# Nanobody mutations against a VapC family toxin

The target is a type II toxin-antitoxin system VapC family toxin from the DPANN group.

Target sequence: MIGVDSDCIIDFLRGKKEAVAIIDRHKEHIVTTDINIFEIFMGIYLKKMINTKEEEAARLFFSSLQILEGTGWGIRAAQVLSTLIKQGKEIEQNDGMIASILTTNGCDGIITRNSNHFSRIPHLKVVAY

Starting nanobody, numbered sequentially: QVQLVESGGGSVQAGGSLRLSCAASGRTFDVYLYAWFRQAPGKERENVAVISRKRGRAYYAESVKGRFTISRDNAKNTVYLQMNSLKPEDTAVYYCAATDRLPNYDFGESGFDYWGQGTQVTVSS

Computed backbone of the complex, before any changes:
Amino acid sequence: MIGVDSDCIIDFLRGKKEAVAIIDRHKEHIVTTDINIFEIFMGIYLKKMINTKEEEAARLFFSSLQILEGTGWGIRAAQVLSTLIKQGKEIEQNDGMIASILTTNGCDGIITRNSNHFSRIPHLKVVAY
Amino acid sequence: QVQLVESGGGSVQAGGSLRLSCAASGRTFDVYLYAWFRQAPGKERENVAVISRKRGRAYYAESVKGRFTISRDNAKNTVYLQMNSLKPEDTAVYYCAATDRLPNYDFGESGFDYWGQGTQVTVSS
Repeated sequence: MIGVDSDCIIDFLRGKKEAVAIIDRHKEHIVTTDINIFEIFMGIYLKKMINTKEEEAARLFFSSLQILEGTGWGIRAAQVLSTLIKQGKEIEQNDGMIASILTTNGCDGIITRNSNHFSRIPHLKVVAY
Repeated sequence: QVQLVESGGGSVQAGGSLRLSCAASGRTFDVYLYAWFRQAPGKERENVAVISRKRGRAYYAESVKGRFTISRDNAKNTVYLQMNSLKPEDTAVYYCAATDRLPNYDFGESGFDYWGQGTQVTVSS
């Protein structure tokens, strides 16, 4: 299993060659989270005119992936984020939640455009493109 | 690569039903996304339904939701389109299509690499 971050999903949906190549390489093993779904659809629904083809494509993309769920990630996210805040190394709250959903489900890697999003998170290997 | 052959088309009265079949041959059936497209005379080809690989999650065009069901039988390497409550506006050539790529914003017919020959569906009033 390897997670895919929202930035990579956005680049893939827009056809960016590097994102297409790395997602295609891992397509049998990629997973994502409801936090990533939320982020993608927030971007779609914030437009003044919703592009129905984009909405349809995003829905189909996510229906083709395993979405990791379960319990316990909330406590783990709070532990990870609070530790980073105390160290002066605060990260985006959604990134901490994404990482914690992945790691509590036994996923130890994430694909992202910018490794800085996840480099501070323990036990999660970052695959940048 | 995969070869696709459609069957099951024909003529039916409005309100009737048809089941289309798409027999797939070639490499591993379960690595492909499968779709049905249709093209009415003088119109662009449009996506009707998509079934994801292996577990068969489905997407439907709004115009066919609740009336059409896409399914796959991995033992027979076959994809089906069950069409119920047919309307004259469903009259078209129906095409089976496949790809091993995940869909993006350009996922329409250009996102599919393998196509069948098409089967005619005619719905009369």

All structures and outcomes here are computed rather than measured, so read every effect on binding as a prediction.

Step 1. R57Y is predicted to boost binding. In the binder's CDR2, arginine rests against target S63, whereas tyrosine also lies against R59 and L60 and hydrogen bonds to E56. A neutral ring plausibly suits this patch because it covers the leucine without placing a positive charge beside target R59. R57Y is carried forward.

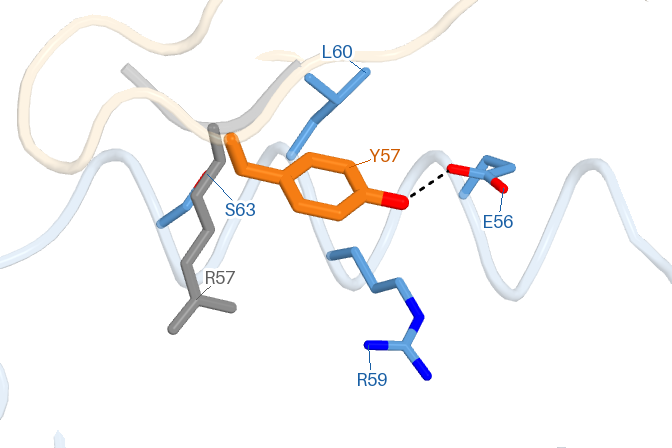
R57Y near target E56, R59, L60 and S63, with the old binder overlaid on the new pose, the old side chain gray, the new one orange and target residues blue. Here and below, any dashes link polar atoms that lie close in one sampled model; some don't hold up in repeat predictions, and the text doesn't count them.

Step 2. L33Y is expected to reduce affinity sharply. The CDR1 leucine only grazes target S64, and the tyrosine variant cannot be placed reliably on the target, so there are no new contacts to explain the drop. The running best stays as it is.

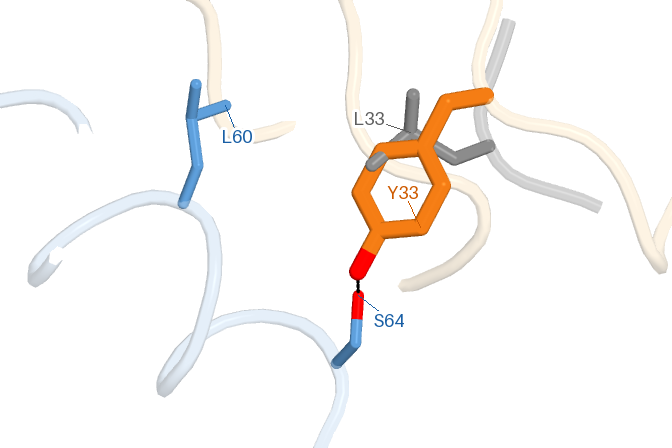
L33Y with target L60 and S64.

Step 3. With R55V+Y105M, predicted affinity increases. In CDR2, V55 keeps the backbone hydrogen bond to target S63 but gives up arginine's contacts with L65 and I67. In CDR3, M105 preserves tyrosine's contacts with target L13, R14, E54 and A57, adding packing and a backbone hydrogen bond to K53. Flexible methionine may fit better here, though neither mutation is tested alone. The salt bridge to target E28 also passes from binder R53 to binder R27. Both mutations are kept.

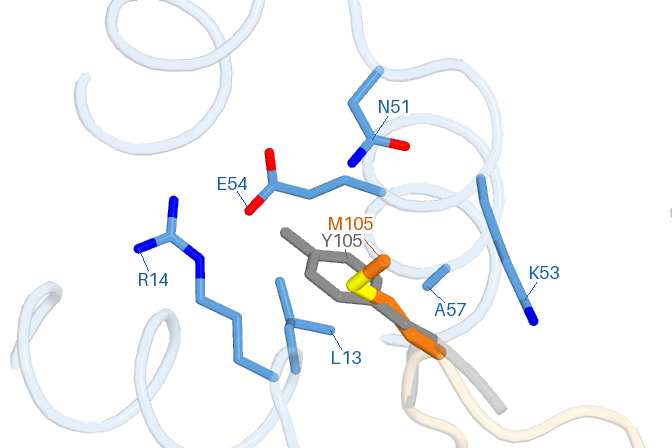
Y105M among target L13, R14, K53, E54 and A57.

Step 4. R27L+S52R is predicted to diminish binding greatly. Beforehand, CDR1 R27 pairs with target E28 and CDR2 S52 sits against target S63; afterward, the modelled complex is too uncertain to interpret. Losing the charge pair or crowding a small site with arginine could be responsible. Neither mutation is retained.

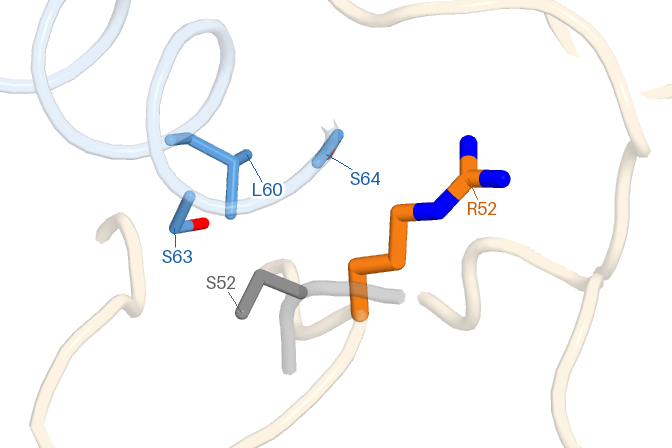
S52R beside target L60, S63 and S64.

Step 5. For R27H+P103T, predicted affinity decreases steeply. Histidine loses the salt bridge to target E28. In CDR3, proline touches target L60 and F61, while threonine reaches only L60, and binder D100 loses its salt bridge to target K27. Proline's rigid, nonpolar ring may hold the loop against this hydrophobic patch, but its share of the loss is unclear. The pair is dropped.

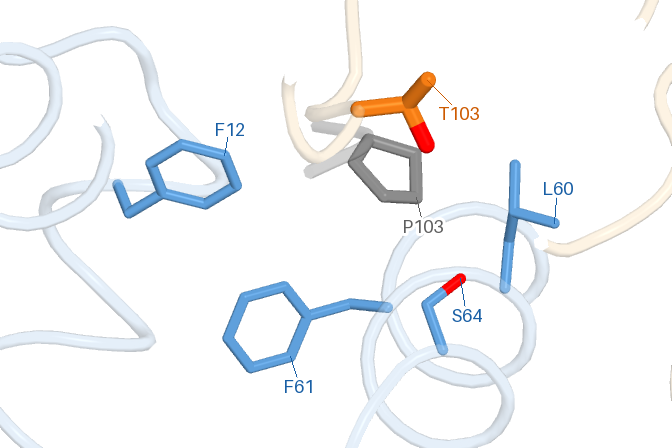
P103T with target F12, L60, F61 and S64.

Step 6. R101K+N104R is expected to reduce affinity. At CDR3 position 101, either side chain only brushes target D24 and K27. The clearer change is at 104, where arginine trades contact with target L13 for V20 and loses asparagine's hydrogen bond to the F12 backbone. That may be the main cost, although binder R27 also loses its salt bridge. The running best stands.

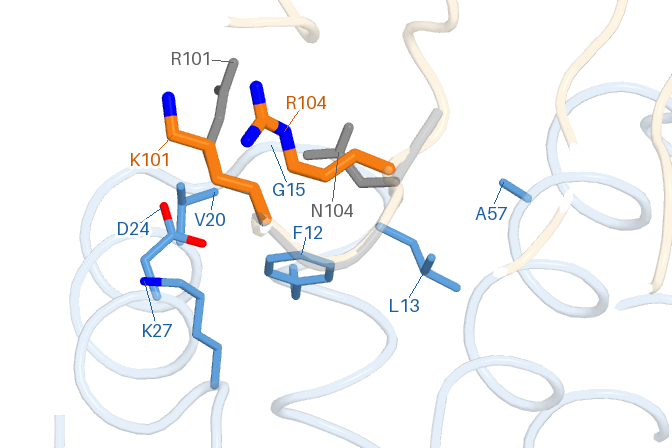
R101K+N104R near target F12, L13, V20, D24 and K27.

Step 7. L33Y+G111R is expected to enhance affinity. Where leucine hardly reaches target S64, Y33 packs against it and forms a hydrogen bond. In CDR3, R111 makes a salt bridge to target D24, where glycine has no lasting contact. These gains apparently outweigh losses that include the binder R27 salt bridge and Y57 hydrogen bond. Since L33Y alone fares badly in step 2, its effect may depend on R111 or the step 3 mutations. Both join the running best.

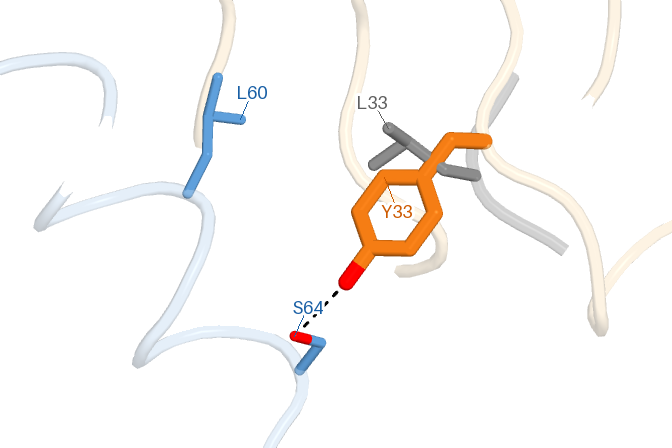
L33Y beside target L60 and S64.

Step 8. M105F+D106N is predicted to diminish binding. Phenylalanine keeps the backbone hydrogen bond to target L13 and touches R14 and A57, but loses both of methionine's interactions with K53. Its CDR3 neighbor N106 only skims target L13 and R14, where aspartate has no stable contact. Poorer engagement of target K53, which binder F107 also leaves, is a possible cause. Both mutations are discarded.

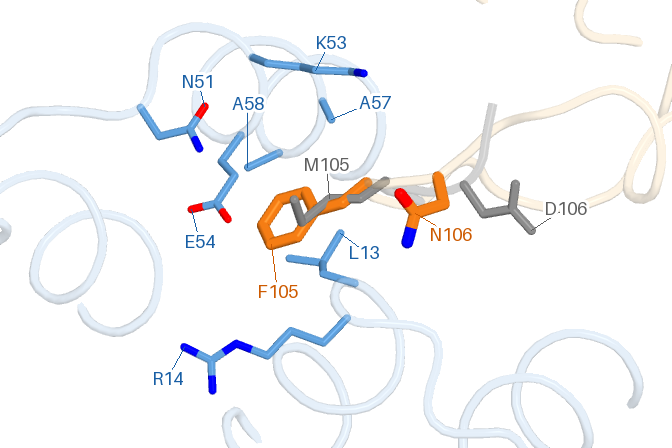
M105F+D106N among target L13, R14, K53, E54 and A57.

Step 9. With Y59H+N104D, predicted affinity decreases sharply. In CDR2, histidine replaces tyrosine's packing against target K53 and E56 with a hydrogen bond to E56. Binder D104 still touches target F12 and L13 but loses the bond to the F12 backbone, as expected for a carboxylate that cannot donate a hydrogen bond. Either change could contribute, and neither is kept.

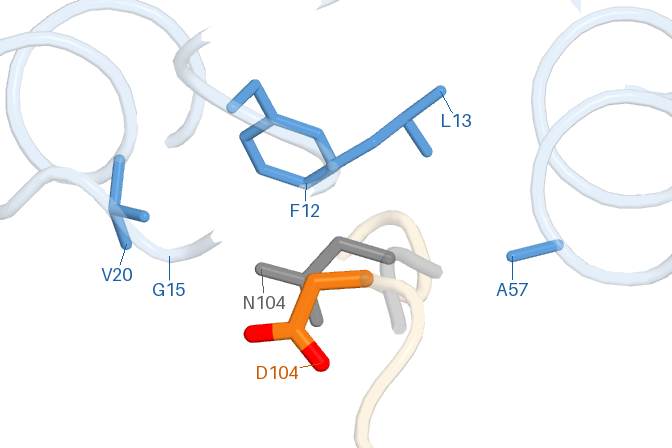
N104D with target F12, L13, G15, V20 and A57.

Step 10. N104D+M105F is expected to reduce affinity greatly. Aspartate again lacks the bond to target F12, and phenylalanine again lets go of target K53. A new salt bridge from binder D106 to that lysine seems insufficient to compensate for disturbing two adjacent CDR3 contacts. The running best is unchanged.

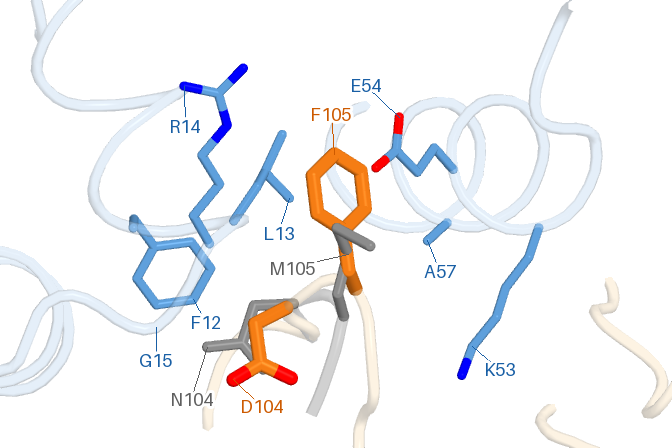
N104D+M105F near target F12, L13, R14, K53 and E54.

Step 11. Y57G+F107V is predicted to diminish binding. Glycine gives up tyrosine's packing against target R59 and S63, leaving only glancing contacts. In CDR3, valine makes none of phenylalanine's contacts with target K53, A57 and L60. Removing both rings probably leaves too much of this helix uncovered, and the pair is set aside.

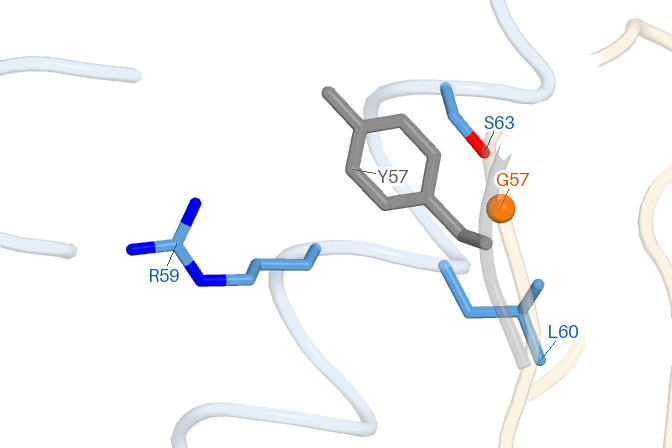
Y57G beside target R59, L60 and S63.

Step 12. For N104Q+R111S, predicted affinity decreases by a large margin. No dependable pose emerges, so any explanation is tentative. Serine cannot reproduce arginine's salt bridge to target D24, and glutamine's extra carbon may misplace the amide that bonds to target F12. Neither mutation goes forward.

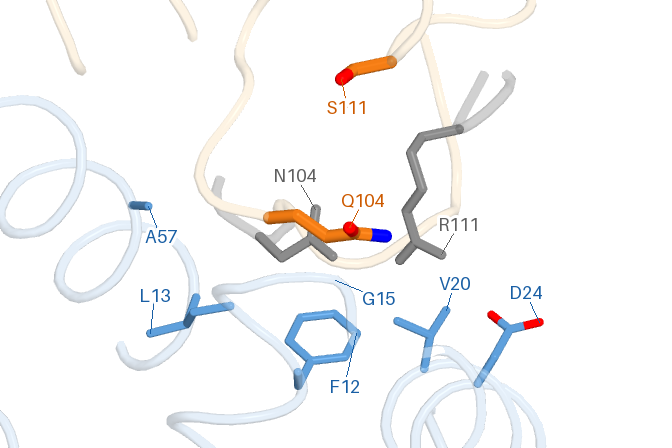
N104Q+R111S with target F12, L13, V20 and D24.

Step 13. Y33S+S52A leaves predicted affinity about the same. Binder S33 loses tyrosine's hydrogen bond to target S64, while binder A52 settles against target S63, which serine only grazes. Other gains, including a salt bridge from binder D100 to target K27, may offset the loss. The running best keeps Y33 and S52.

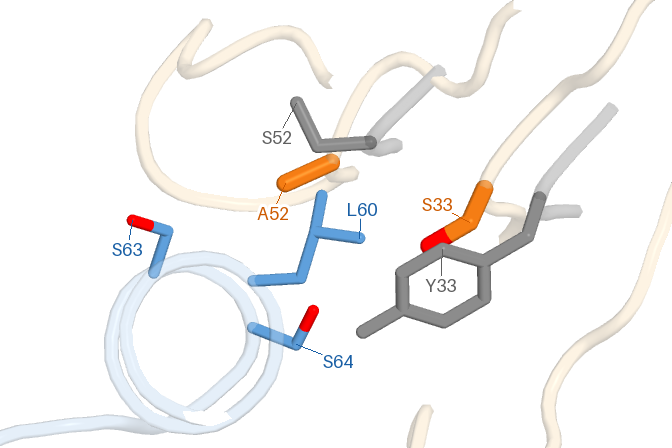
Y33S+S52A near target L60, S63 and S64.

Step 14. N104D alone is predicted to diminish binding greatly. Packing against target F12 and L13 persists, but the bond to the F12 backbone disappears, and binder M105 and F107 each lose an interaction with target K53, even as binder D106 gains one. A negative charge beside a backbone carbonyl and hydrophobic side chains is probably costly, and could explain much of steps 9 and 10. N104 stays.

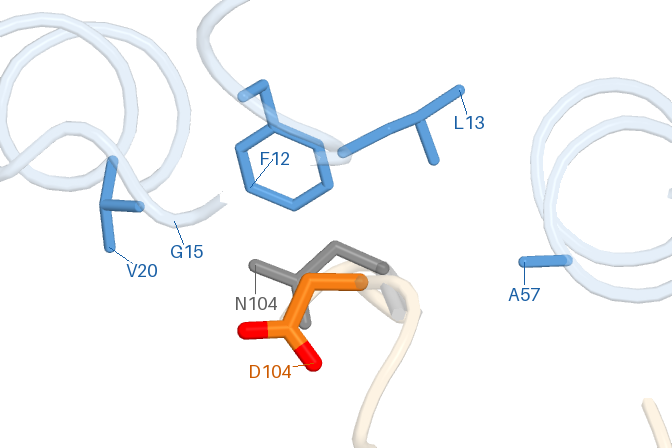
N104D among target F12, L13, G15, V20 and A57.

Step 15. F107L is expected to leave affinity essentially unchanged. Phenylalanine lies against target K53, A57 and L60, whereas leucine only brushes L60. The contacts do not explain why this loss is tolerated. The running best retains F107.

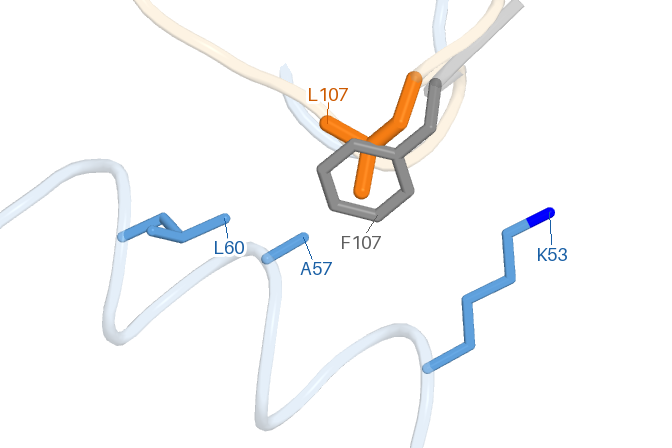
F107L with target K53, A57 and L60.

The overall best is the design from step 7, L33Y+R55V+R57Y+Y105M+G111R. Its interface is modelled with confidence, and its predicted binding is far better than that of the starting nanobody.

Final sequence: QVQLVESGGGSVQAGGSLRLSCAASGRTFDVYYYAWFRQAPGKERENVAVISRKVGYAYYAESVKGRFTISRDNAKNTVYLQMNSLKPEDTAVYYCAATDRLPNMDFGESRFDYWGQGTQVTVSS

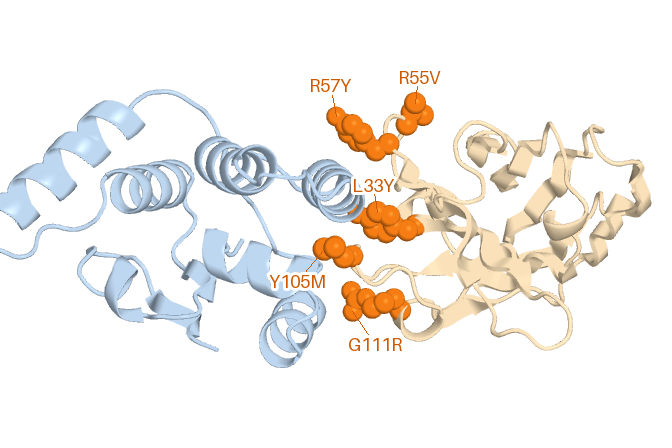
The final complex, with the target pale blue, the binder pale orange and the side chains that differ from the start as orange spheres.

Against this target, the predictions favor a CDR3 that combines hydrophobic packing with hydrogen bonds to the target backbone. Binder L102 and P103 together cover target F12, L60, F61 and L65. The clearest preference is at binder position 104, for asparagine's short, neutral amide bonding to target F12. Beside it, flexible M105 engages target L13, K53 and E54.

Around that core, the predictions favor tyrosine at binder position 57, against target R59 and S63. Binder Y33 at target S64 and a positive R111 facing target D24 are supported only as a pair, and the rings at binder positions 33 and 107 appear replaceable in some settings.

Above all, the predictions argue against aspartate at binder position 104. They also disfavor designs with arginine or glutamine there, arginine at 52, threonine at 103 or phenylalanine at 105, though each is tried only alongside another mutation. Removing the rings at 57 and 107 together is predicted to cost affinity, and L33Y should not be assumed to transfer between backgrounds.